Client: The target is the heme-degrading monooxygenase HmoA from Paracoccaceae.

Target sequence: MYLTINRFRIKPGQEDTFEAIWTGRDSQLPKIKGFASFHLMRGESTAAHTIYLSHTMWHSREDFEAWTKSEAFRASHRGAGAHGDIYLGPPVLETYASVQTITA

Starting nanobody sequence: QLQLVETGGGLVKPGGSLRLSCVVSGFTSNIFFMAWVRQAPGKELEWVSTINLNSGFPYYEDSVRGRFTISTDNAKNTLYLQMSSLKPEDTAVYYCARESVLIGLDEWLFFPWGQGTQVTVSS

Consultant: The structures and outcomes discussed here are computed predictions, unverified by measurement.

Client: Numbering each chain sequentially, take binder serine 100 to glycine, in CDR3. Is predicted binding increased, decreased, or unchanged?

Consultant: Greatly decreased, so the start remains our reference. Ser100 rests against target Pro91, whereas the glycine design has no reliable predicted placement. Removing the side chain may both cost that contact and loosen the loop.

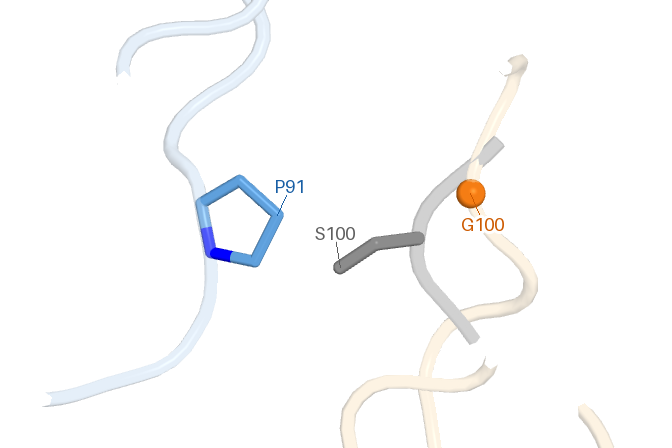
Serine 100 to glycine beside target Pro91, with the old side chain gray, the new orange and target residues blue. Throughout, dashed lines are the polar contacts of just the one model drawn; a bond that most other predictions lack is treated as absent in the text.

Client: Is the expected effect of binder glycine 104 to isoleucine on affinity positive, negative, or null?

Consultant: Negative. This CDR3 glycine just grazes target Trp22, Ser27 and Leu29. With isoleucine, the binding arrangement is uncertain; a branched side chain may not fit the available space or backbone shape.

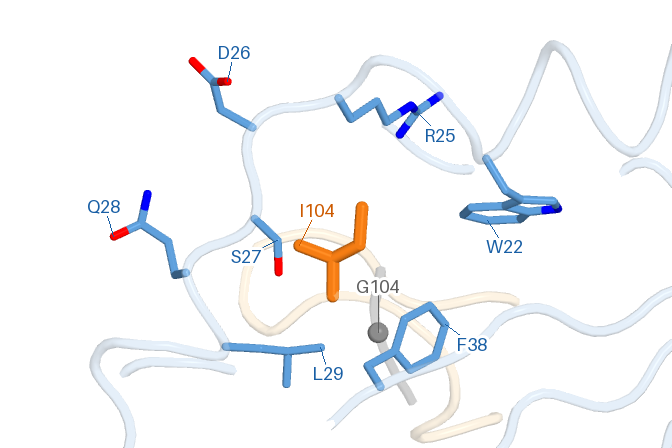
Glycine 104 to isoleucine, with target Trp22, Ser27 and Leu29.

Client: What's the predicted effect on binding of isoleucine 103 to tyrosine, also in CDR3?

Consultant: Negative. Binder Ile103 nestles among target Thr4, Thr56, Phe64 and Trp67, and its backbone hydrogen-bonds to Asn6. The tyrosine design cannot be placed confidently. That pocket probably suits a compact hydrophobic group better than a long, polar-tipped ring.

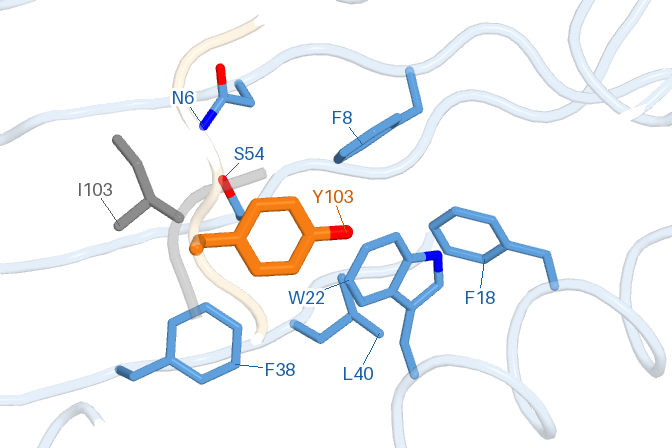
Isoleucine 103 to tyrosine, with target Asn6, Phe8, Trp22 and Phe38.

Client: Does valine 101 to isoleucine, in the same binder loop, increase modelled binding, decrease it, or leave it unchanged?

Consultant: It increases it, and this design becomes the reference. Both residues touch target Trp67 and Phe73 and make a backbone hydrogen bond to Asn6. The extra carbon may fill this aromatic patch more snugly. Binder Glu107 also gains a hydrogen bond to target His83.

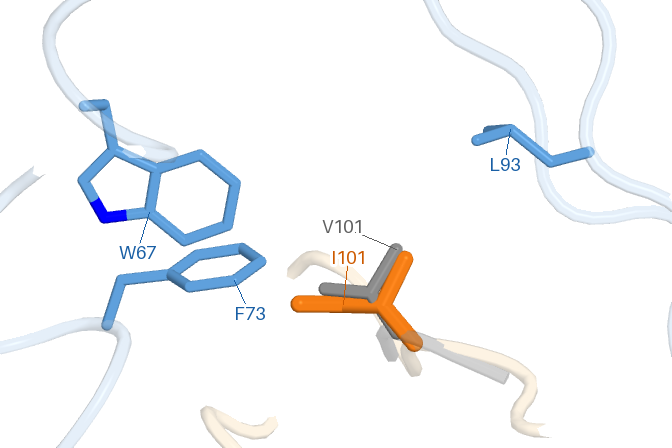
Valine 101 to isoleucine, with target Trp67, Phe73 and Leu93.

Client: Is aspartate 106 to lysine, in CDR3, positive, negative, or null for predicted affinity?

Consultant: Strongly negative. The aspartate skims target Gln28 and Ser76; lysine skims Ser76, Arg78, Gly79 and Ala80. Binder Trp47 loses contact with target Arg74, although other contacts form. A positive charge may be unwelcome among this target's arginines.

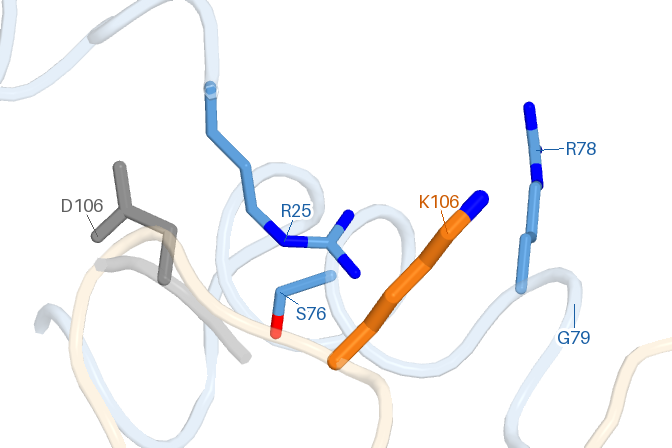
Aspartate 106 to lysine, with the old binder overlaid on the new pose near target Arg25, Ser76 and Arg78.

Client: Briefly, how is binder glutamate 99 to valine expected to affect binding?

Consultant: Positively, and the change is carried forward. This CDR3 glutamate hydrogen-bonds to target His77, while valine has no consistent target contact. Binder Trp108 gains target Arg74, binder Ile101 trades target Trp67 for Leu93, and the Glu107 bond to target His83 disappears. These exchanges don't clearly explain the gain; valine may favor a useful loop shape.

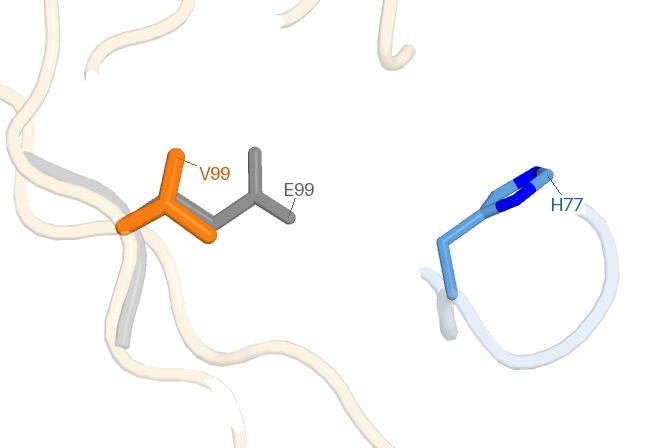
Glutamate 99 to valine, with target His77.

Client: Classify predicted binding after arginine 98 to phenylalanine, in CDR3, as increased, decreased, or unchanged.

Consultant: Decreased. Either residue lies against target Pro90, but neighboring contacts shift. Binder Ile101, Leu102 and Ile103 lose target Leu93, Pro91 and Thr4, respectively. Gains elsewhere, including a salt bridge from binder Glu107 to target Arg25, apparently don't compensate.

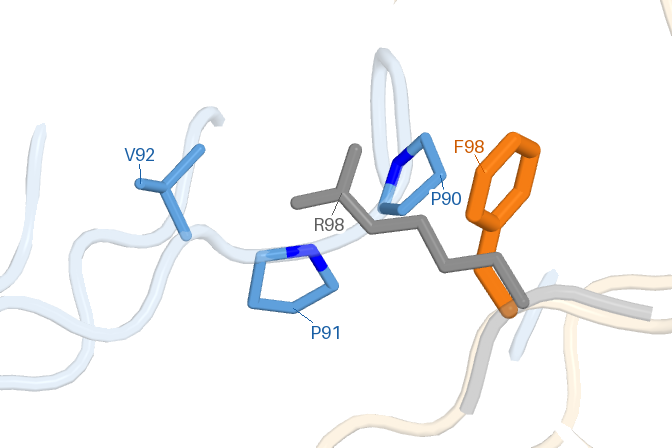
Arginine 98 to phenylalanine, with target Pro90, Pro91 and Val92.

Client: For binder leucine 109 to tyrosine, is the computed effect on affinity positive, negative, or null?

Consultant: Positive, giving a new reference. Both side chains reach from CDR3 to target Tyr87 and Pro91, where a flat aromatic face may match the rings better. Binder Trp108 also gains a hydrogen bond to the backbone of target Phe73, while binder Phe111 loses target Gly89.

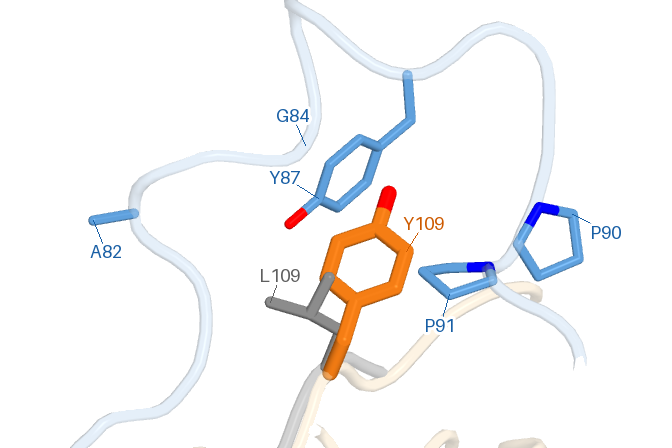
Leucine 109 to tyrosine, with target Tyr87, Pro90 and Pro91.

Client: What's the predicted effect of asparagine 30 to aspartate, in CDR1, on binding?

Consultant: Neutral, so the reference keeps Asn30. Asparagine brushes target Val92, Leu93 and Glu94; aspartate settles against Val92, and binder Tyr109 picks up target Pro90. This seems to be a tolerant edge position.

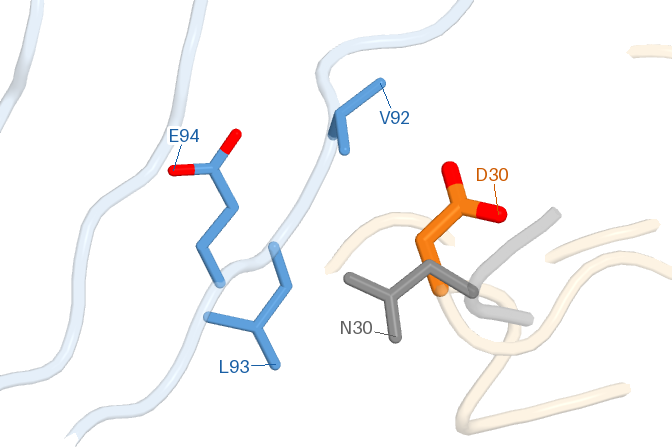
Asparagine 30 to aspartate, with target Val92, Leu93 and Glu94.

Client: With binder glycine 104 to tryptophan, is expected binding increased, decreased, or unchanged?

Consultant: Sharply decreased. In the current reference, glycine's backbone hydrogen-bonds to target Arg25. Tryptophan instead bonds to the backbone of target Trp22 and presses against Trp22, Leu29 and Phe38. However, binder Trp47, Ile103 and Glu107 lose target Arg74, Thr4 and Gly79, respectively. Together with the isoleucine result, this suggests that bulk here disturbs the loop's fit, even when it adds contacts.

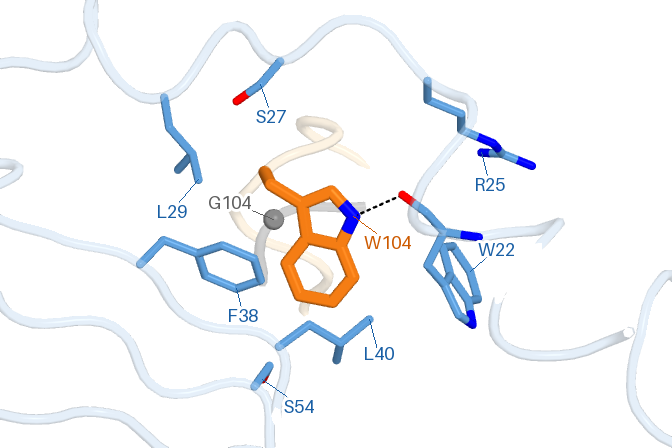
Glycine 104 to tryptophan, with target Trp22, Arg25, Leu29 and Phe38.

Client: Is leucine 102 to tyrosine, in CDR3, positive, negative, or null for modelled affinity?

Consultant: Very negative. Leucine touches target Phe8 and Pro91. Tyrosine keeps both and adds Trp22 and Tyr87, but binder Tyr109 loses its own contact with target Tyr87. The two binder tyrosines may compete for space.

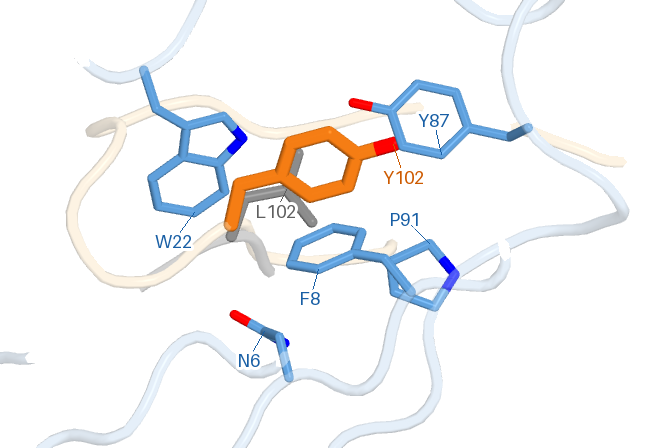
Leucine 102 to tyrosine, with target Phe8, Trp22, Tyr87 and Pro91.

Client: In short, what does binder tryptophan 108 to serine do to predicted binding?

Consultant: It weakens it greatly. This CDR3 tryptophan spreads across target Phe73, Arg74, Ser76 and His77, and hydrogen-bonds to the Phe73 backbone. Serine makes backbone hydrogen bonds with target Ser76, Gly79 and Gly81, and the framework gains polar contacts. These apparently cannot replace a broad ring covering the helix.

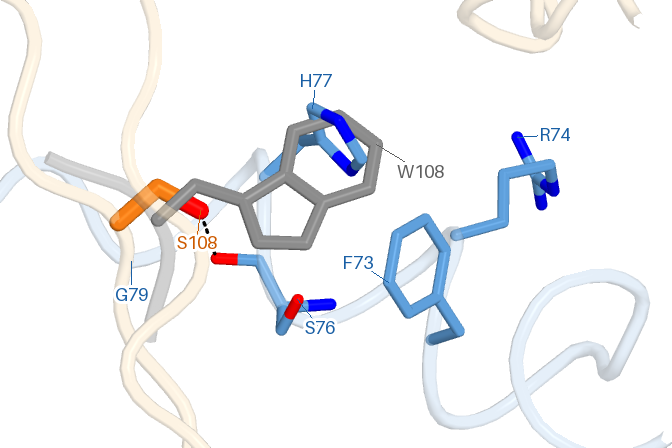
Tryptophan 108 to serine, with target Phe73, Arg74, Ser76 and His77.

Client: Does phenylalanine 32 to tyrosine, in CDR1, leave computed binding increased, decreased, or unchanged?

Consultant: Essentially unchanged, so Phe32 stays. Both rings sit against target Leu93 and Thr95. The hydroxyl adds a hydrogen bond to Thr95, which may merely replace one with water.

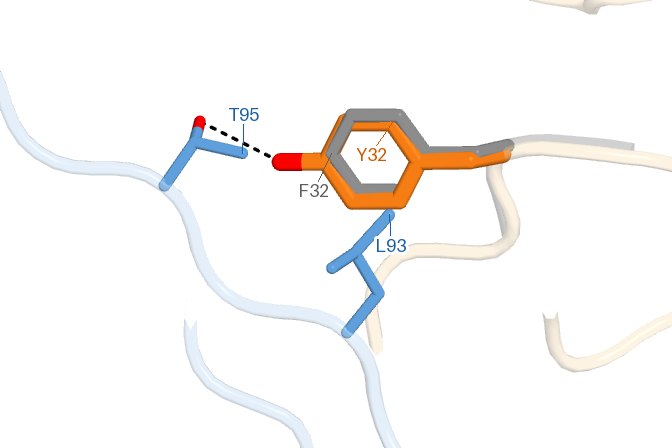
Phenylalanine 32 to tyrosine, with target Leu93 and Thr95.

Client: Is the predicted effect on affinity of tyrosine 59 to arginine, in CDR2, positive, negative, or null?

Consultant: Strongly negative. Tyrosine leans on target Thr68 and Phe73 and hydrogen-bonds to the Thr68 backbone. No dependable arrangement emerges with arginine. Losing the ring and adding positive charge near target Lys69 and Arg74 could both contribute.

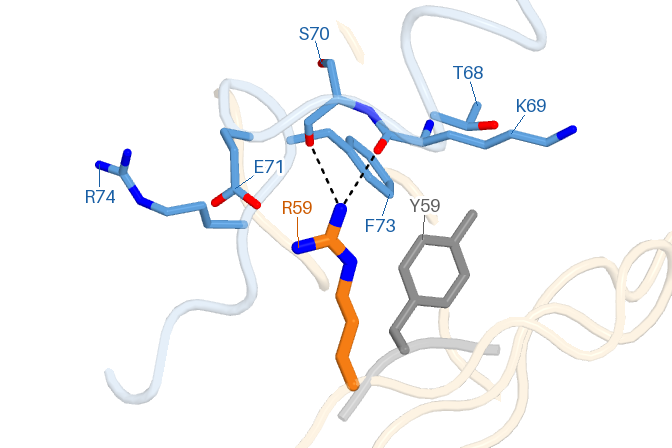
Tyrosine 59 to arginine, with target Thr68, Lys69, Phe73 and Arg74.

Client: With Tyr109 now in the binder, what's the expected effect of arginine 98 to phenylalanine on binding?

Consultant: Negative. Arginine touches target Pro90, while phenylalanine now makes no lasting target contact. Since the change fares worse with or without that contact, arginine may also help support the loop.

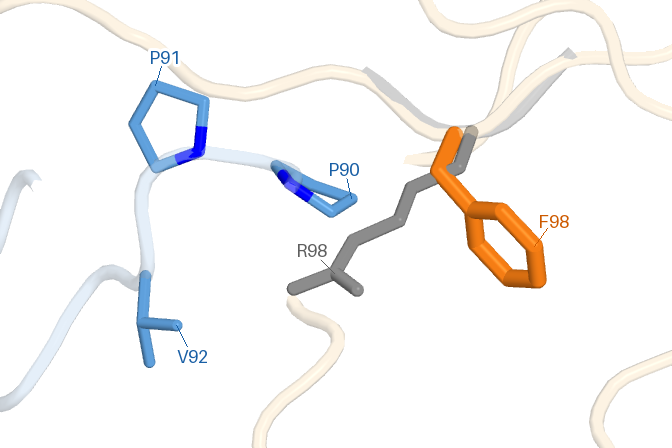
Arginine 98 to phenylalanine, beside target Pro90, Pro91 and Val92.

Client: Classify predicted binding after binder aspartate 106 to asparagine as increased, decreased, or unchanged.

Consultant: Decreased. Aspartate lightly touches target Gln28, Ser76 and Gly79; asparagine grazes only Ser76, while binder Tyr109 gains target Gly81. Such faint contacts explain little. Removing the charge hurts, and reversing it earlier hurts more, suggesting a longer-range attraction to the target's arginines.

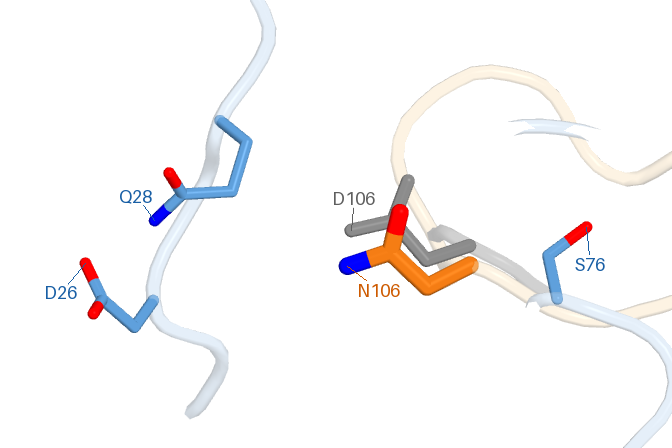
Aspartate 106 to asparagine, with target Asp26, Gln28 and Ser76.

Client: Which design ranks best overall?

Consultant: The one combining valine 101 to isoleucine, glutamate 99 to valine and leucine 109 to tyrosine. It is predicted to bind far better than the start, with a confidently modelled interface.

Its sequence: QLQLVETGGGLVKPGGSLRLSCVVSGFTSNIFFMAWVRQAPGKELEWVSTINLNSGFPYYEDSVRGRFTISTDNAKNTLYLQMSSLKPEDTAVYYCARVSILIGLDEWYFFPWGQGTQVTVSS

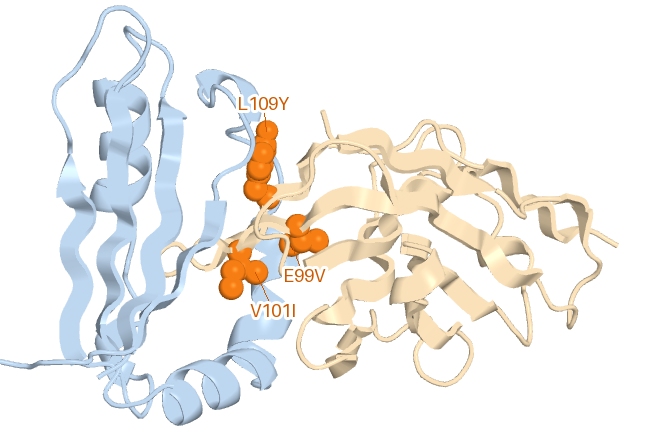
The whole final complex, with the target pale blue, the binder pale orange and side chains that differ from the start as orange spheres.

Client: What does this target want from a binder?

Consultant: The predictions favor a closely fitted, largely hydrophobic CDR3. Binder Ile101, Leu102 and Ile103 set aliphatic side chains against target aromatics, including Phe8, Phe64, Trp67 and Phe73, while the loop's backbone bonds to target Asn6. Large rings are favored at binder 108, over the helix bearing target His77, and at 109, beside target Tyr87 and Pro91. Valine is preferred to glutamate at binder 99, despite lacking steady contact.

Outside CDR3, binder Tyr59 supplies both a ring and a hydrogen bond, while framework Trp47 and Asp62 engage target Arg74. Binder positions 30 and 32 tolerate the conservative changes tried.

The predictions also favor keeping binder Arg98, Ser100, Gly104 and the negative charge of Asp106. They argue against tyrosine at 102 or 103, bulk at 104, serine at 108, and positive charge at 59 or 106. Extra contacts alone are a poor guide, particularly when they come at a neighbor's expense.